# A nanobody against the strands of CyaY

A glutamine on one strand of CyaY, an iron donor protein from Rhodospirillaceae, sat at the center of the starting nanobody's hydrogen bonds. The structures and outcomes described here all come from a prediction model and may not reflect real binding.

Target: MSLDENRFITLADQLIERIADAVEDNLETADADIQSGILTITVPGLGQYVINKHTPNREIWVSSPKSGAYHFAHRDGAWVSTRDAAVVLAPLLSAELGVAV

Starting nanobody: QVQLVESGGGLVRTGGSLRLSCAASGSSSDNLITKWYRQAPGLQREWIATIFYDGRTTYASSVEGRFTGSRENEETVYLYLNNLEPEDTAVYYCEVLFMDDGETYWGQGTQVTVSS

Computed backbone of the complex, before any changes:
């Protein structure tokens, strides 16, 4: 079964909520906020991440203040960059934020 | 091809105001996220504001209450700089994420100089 829109939305929302919870749990100096389906993570001294869904492409898009823009697609339980298969969303954020997400 | 131009910088006195603009051409996207940064000589680039496609804005604490961002239209975002202090002297950059192609673009910057 191809990844349909409702399944994509469910998987993406679960990931976004998990990231927000991890930041709130593990990085006390940051503020994580979800409004209208967009996650922002504001980190003093680093800037603001913007993480949102792009439903037509079935992707999660990330704007990092440190490393720029990424597009992630779901592959076998992970979110993998469409431009570089070595880049996975959770490890990328964990490395940049210095905490597990 | 998208081209991104900041403008509106200049020399002002302490307490003065400026309006910066970030204009994108070569794209007709209505789904833009614009981030503003500044960089003073010898310092790291500092994020100062984000303007979302729906008009929401967020600010760094260093500028909150003095700077206001707004979206004029699909191509142009403004950043109003009020009550400027010498410490606001920097090159101001915008970074625009065009959601249609998922690419991020940067301008070359506009200088703001605040004299005492």
């Amino acid at each position: 079964m191809s990844l349909d829109e409702n399944r994509f939305i469910t998987l993406a929302d679960q990931l976004i909520e998990r990231i927000a919870d991890a930041v709130e749990d593990n990085l006390e100096t940051a503020d994580a906020d979800i409004q209208s389906g967009i996650l922002t993570i504001t980190v003093p001294g680093l800037g603001q991440y913007v993480i949102n869904k792009h439903t037509p492409n079935r992707e999660i898009w990330v704007s990092s203040p440190k490393s720029g823009a990424y597009h992630f697609a779901h592959r076998d339980g992970a979110w993998v960059s469409t431009r570089d298969a070595a880049v996975v969303l959770a490890p990328l954020l964990s490395a940049e934020l210095g905490v597990a997400v | 091809q998208v081209q991104l131009v900041e403008s509106g910088g200049g020399l002002v006195r302490t307490g003065g105001s400026l309006r910066l603009s970030c204009a994108a051409s070569g794209s007709s996207s209505d789904n833009l996220i614009t981030k503003w940064y500044r960089q003073a000589p010898g310092l790291q680039r500092e994020w100062i504001a984000t303007i979302f496609y729906d008009g929401r804005t967020t600010y760094a604490s260093s500028v909150e209450g003095r700077f206001t961002g707004s979206r004029e239209n699909e191509e142009t975002v403004y950043l109003y700089l009020n009550n400027l202090e010498p410490e606001d002297t920097a090159v101001y950059y915008c970074e625009v994420l065009f959601m249609d192609d998922g690419e991020t673009y940067w301008g070359q910057g506009t200088q703001v100089t605040v004299s005492s």

Residues are numbered sequentially along each chain, without an antibody numbering scheme. That glutamine was the target's Q48. The binder's T50 and T58 in CDR2 hydrogen-bonded to it, K35 in CDR1 bonded to its backbone, and framework W47 lay against it. Each step changed the best design so far, the incumbent.

## CDR2 and CDR3 across the strands

Our calculations indicated that the first step, T50Q with G102N, disfavored complex formation. The binder's T50 had bonded to the target's Q48, and the backbone of G102 in CDR3 to the target's H71. The variant could not be placed reliably, so neither change could be singled out.

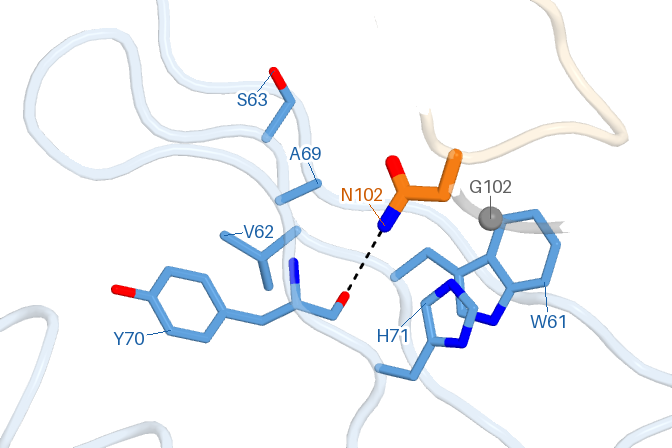
G102N near the target's A69, Y70 and H71, with the old side chain gray, the new one orange and target residues blue. Dashes in these pictures mark polar contacts in a single prediction; the text follows the consensus of the predictions, so the two can differ.

Engineered into the incumbent, G102D and E103Y loosened predicted binding. Replacing the binder's E103 removed the acid in its salt bridge with the target's R83. An aspartate next door may have been a poor substitute, though the model gave no dependable complex to check.

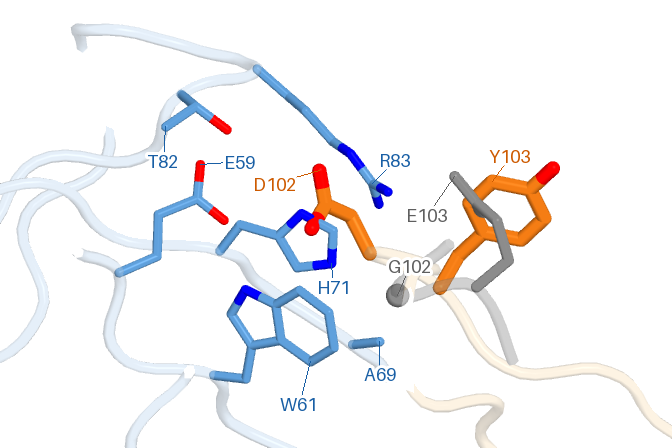
G102D and E103Y laid onto the earlier pose, near the target's H71, T82 and R83.

It seemed that F52L with G102L left predicted affinity much higher. The binder's L102 traded glycine's backbone bond for contact with the target's A69, Y70, H71 and R83, plausibly covering their nonpolar surfaces. In CDR2, L52 kept the target's I38 and V50 but let go of T40.

The binder also repositioned. Its N31 and I33 reached the target's W61 and V50, its Y53 left I38 to hydrogen-bond with N52, and its R56 lost a bond to Q35. Both leucines were carried forward, with the credit shared.

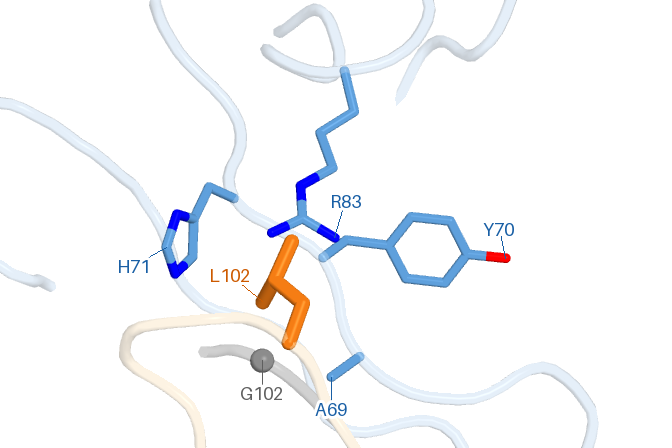
G102L by the target's A69, Y70, H71 and R83, with the old binder laid onto the new pose.

## CDR1 and its neighbors

I33F with L52I was worth a look, because it sharply impaired modelled binding. The binder's F33 still touched the target's V50 and added S63, but I52 held only I38, and Y53 no longer rested on the target's N52. A bulky ring and an earlier-branching side chain may have fitted poorly around the target's V50.

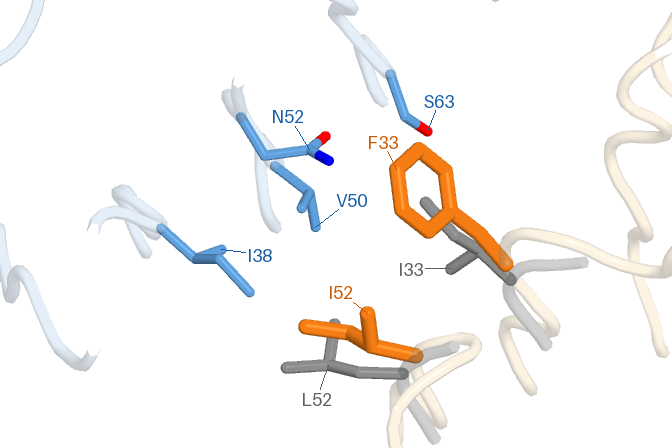
I33F and L52I among the target's I38, V50, N52 and S63.

Our calculations indicated that N31Y with D100T was roughly neutral toward complex formation. The binder's Y31 kept the target's W61 and added H54, while T100, like the aspartate before it, only grazed W61 and H71. Extra contact brought no clear advantage, and the incumbent stayed.

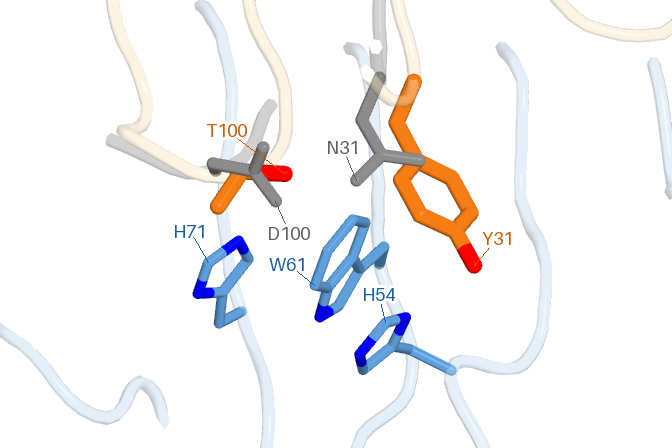
N31Y and D100T near the target's H54, W61 and H71.

## CDR3 between W61 and R83 of the target

Engineered into the incumbent, L102P greatly loosened predicted binding. Proline touched the target's H71 and made a backbone bond to it, but gave up A69, Y70 and R83. The binder moved, and its N31 lost the target's W61. This lone change suggested that leucine's broad coverage was worth more than the backbone bond.

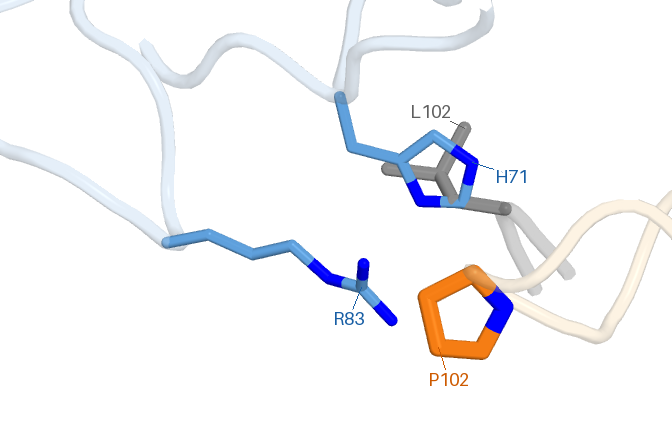
L102P by the target's H71 and R83, with the old binder laid onto the new pose.

It seemed that D100Y with L102V left computed affinity far lower. The binder's D100 had only skimmed the target's W61 and H71, whereas L102 had spanned A69 to H71 and R83. Valine may have been too short for that job, but no trustworthy structure emerged.

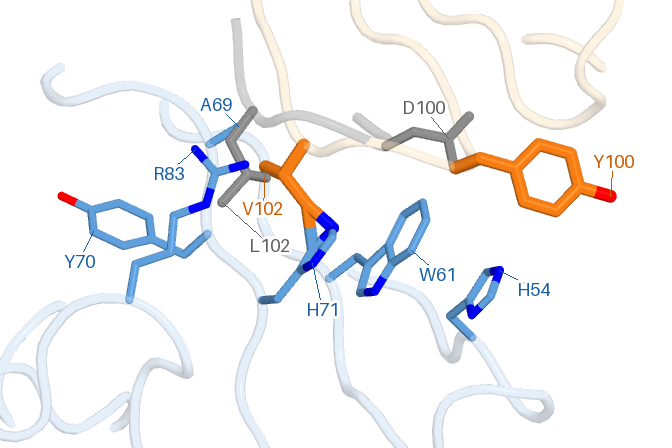
L102V and D100Y near the target's W61, A69, Y70, H71 and R83.

Y53L with D100Y was worth a look, because it impaired predicted binding. The binder's Y100 settled against the target's W61, and M99 gained V62 and S63. In CDR2, however, L53 made no lasting contact where tyrosine had touched and hydrogen-bonded to the target's N52. That loss probably outweighed the gains.

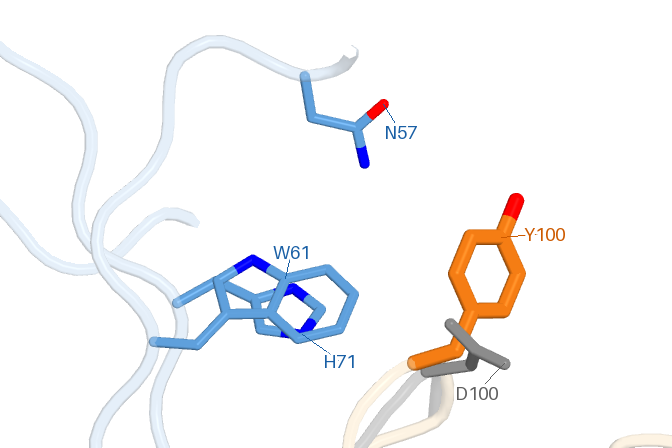
D100Y beside the target's N57, W61 and H71.

Our calculations indicated that D101E with L102K strongly disfavored complex formation. The binder's E101 lost the backbone bond to the target's R83, and K102 retained only Y70. Lysine's charge may have been unwelcome near that arginine. The binder shifted, pulling its I33 and L52 off the target's V50.

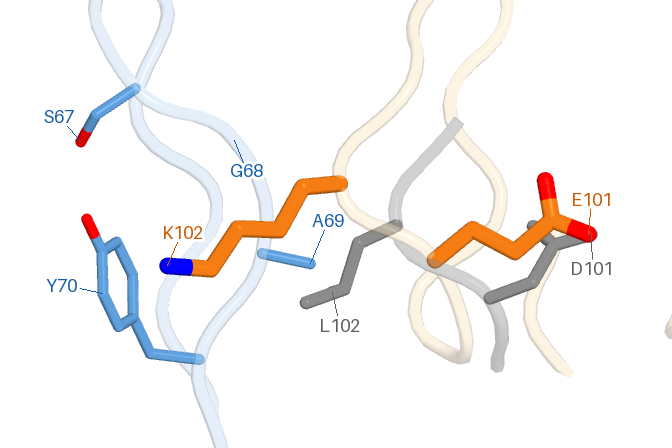
L102K and D101E near the target's S67, G68, A69 and Y70, with the old binder laid onto the new pose.

Engineered into the incumbent, R56K and M99P severely loosened modelled binding. The binder's R56 had bonded to the backbone of the target's Q35. Its M99 had lain against the target's W61 and A69 and made a backbone bond to H71. Proline lacks both methionine's reach and a backbone NH, a possible cause, although the variant's placement was uncertain.

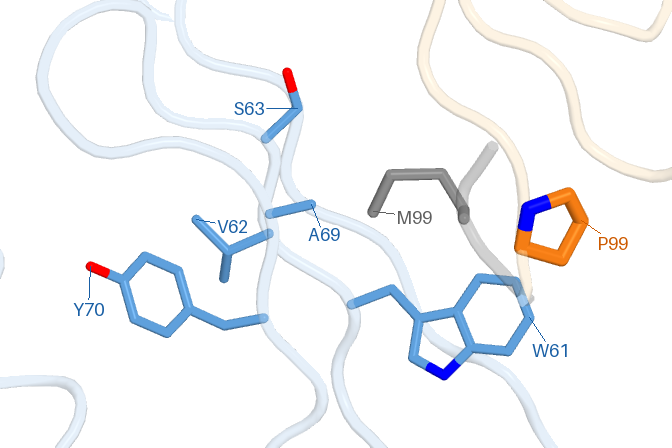
M99P laid onto the earlier pose, near the target's W61, S63 and A69.

It seemed that L52F with L102M left predicted affinity much lower. These changes replaced the leucines covering the target's I38 and V50 and its patch around Y70, and no convincing complex formed in the model. Both newcomers were hydrophobic, hinting that shape mattered at one or both positions.

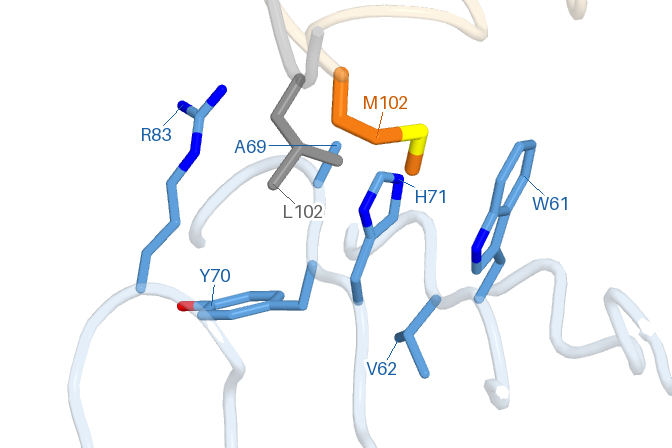
L102M laid onto the earlier pose, near the target's A69, Y70, H71 and R83.

D101F with L102S was worth a look, because it badly impaired computed binding. The binder's F101 merely brushed the target's R83, without the former backbone bond. S102 touched the target's A69 and hydrogen-bonded to H71 but abandoned Y70 and R83. As with proline, a bond to H71 apparently could not make up for lost coverage.

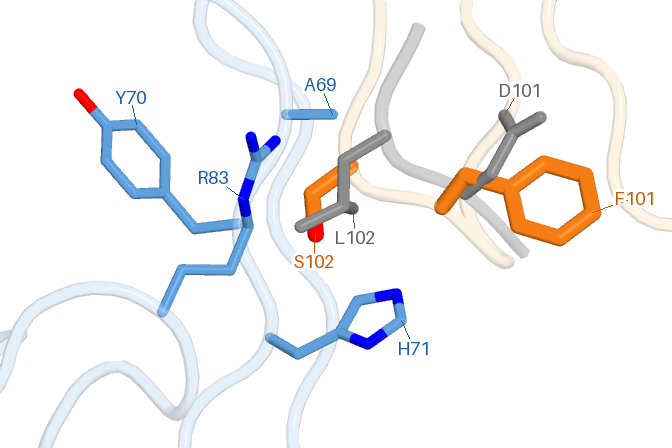
L102S and D101F by the target's A69, Y70, H71 and R83.

## CDR2 beside Q48 and N52 of the target

Our calculations indicated that T50L strongly disfavored complex formation. The binder's leucine leaned on the target's V50 instead of bonding to Q48. In the altered pose, the binder's K35 lost its bond to the target's S63, and W47 left T42 and G47. Threonine's small size and hydroxyl probably helped keep this region aligned.

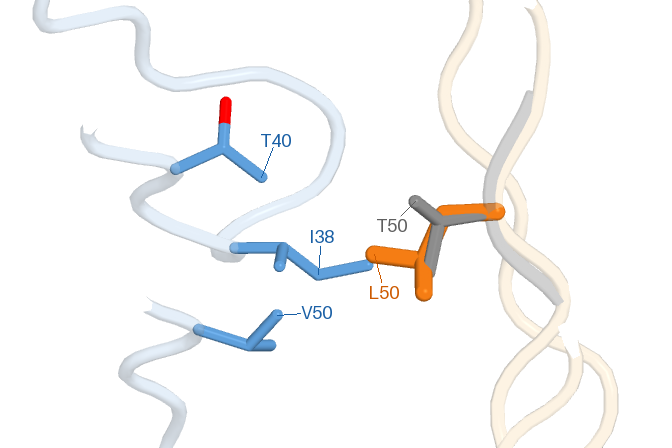
T50L near the target's I38, T40 and V50, with the old binder laid onto the new pose.

Engineered into the incumbent, Y53W tightened predicted binding. Tryptophan gave up the hydrogen bond to the target's N52 but stayed against that residue and also reached I38. Its broader ring likely bridged the two better. The binder's M99 and D100 gained the target's S63 and W61, respectively, and this variant became the incumbent.

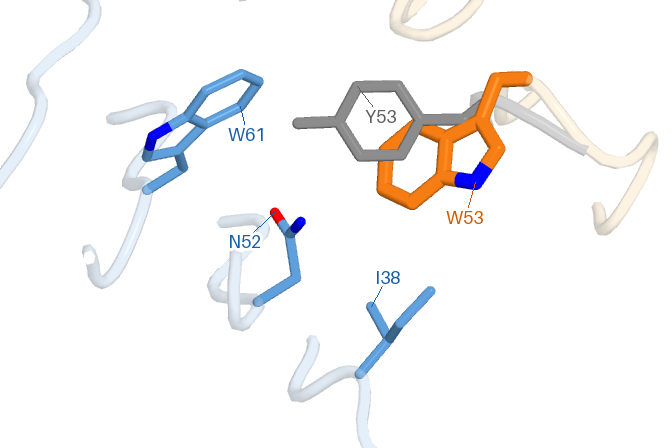
Y53W among the target's I38, N52 and W61.

It seemed that T50V with T58L left modelled affinity far lower. Both binder threonines had hydrogen-bonded to the target's Q48, which neither replacement side chain could do. The model found no reliable arrangement, but the result was consistent with that glutamine needing polar partners.

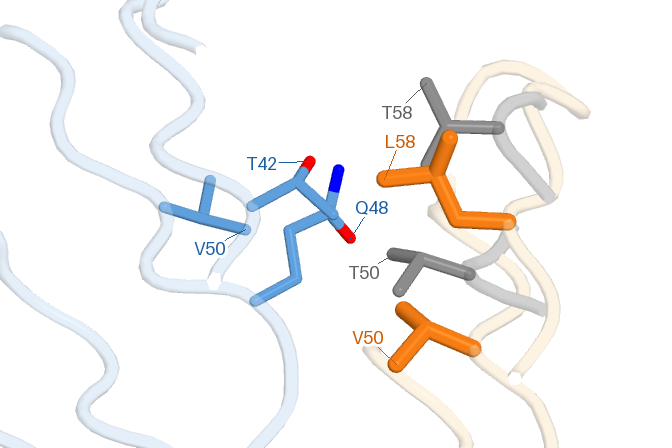
T58L and T50V near the target's T42, Q48 and V50.

## The margins of CDR1 and CDR3

S28L was worth a look, because it greatly impaired predicted binding. The binder's S28 in CDR1 had made no persistent contact with the target, yet the variant could not be positioned with confidence. The contacts did not explain this.

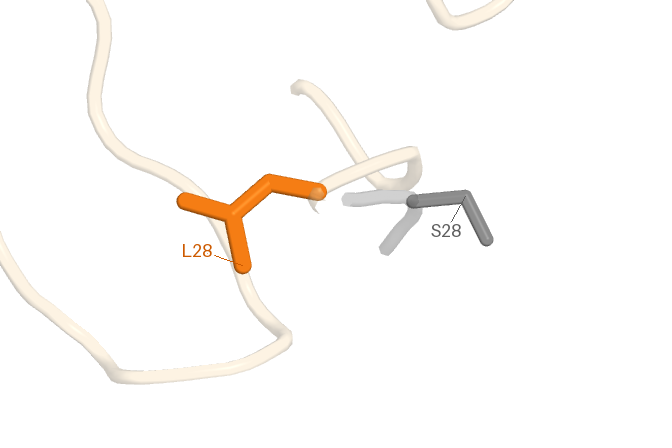
S28L laid onto the earlier pose, with no target residue close enough to draw.

Our calculations indicated that F98D with D101S favored complex formation. Binder position 98 made no sustained target contact before or after. S101 formed a backbone bond to the target's R83, which D101 by then only grazed. The binder's L97 gained the target's S63, G68 and A69, while D100 lost W61. CDR3 may have settled more comfortably, though neither change was tested alone. Both were kept.

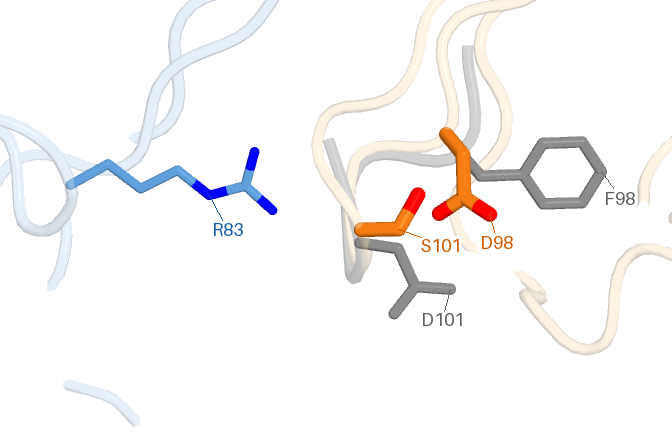
D101S and F98D with the target's R83.

## The whole interface

That variant was the best overall, carrying F52L, Y53W, F98D, D101S and G102L. It was predicted to bind far better than the start, with a confidently modelled interface.

Final nanobody: QVQLVESGGGLVRTGGSLRLSCAASGSSSDNLITKWYRQAPGLQREWIATILWDGRTTYASSVEGRFTGSRENEETVYLYLNNLEPEDTAVYYCEVLDMDSLETYWGQGTQVTVSS

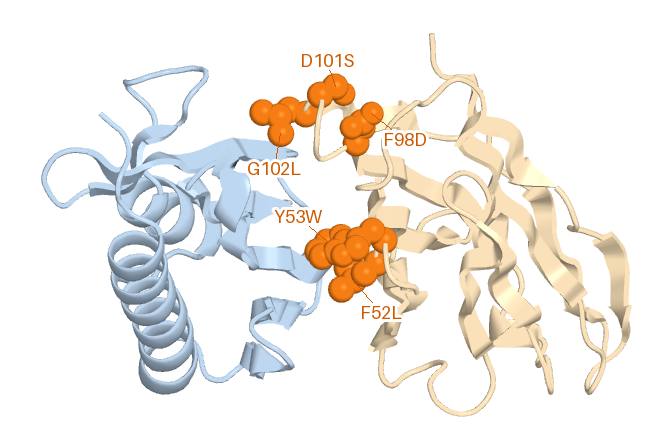
The final complex, with the target pale blue, the binder pale orange and side chains that differ from the start as orange spheres.

The predictions favor small polar partners for the target's Q48, supplied by the binder's T50 and T58, with K35 and W47 alongside. For the target's I38, V50 and N52, they favor I33, leucine at binder position 52 and a broad aromatic ring at 53.

In CDR3, they favor leucine at 102 across the target's A69, Y70, H71 and R83. The binder's L97 and M99 cover the neighboring strand surface, while the backbones of M99 and S101 bond to the target's H71 and R83.

The predictions argue against nonpolar replacements for the threonines and against swapping out L102: every such variant fared much worse, though most carried a second change. Binder positions 31 and 100 tolerated the tyrosine and threonine tried together, but S28 showed that a position without target contacts is not necessarily free to change.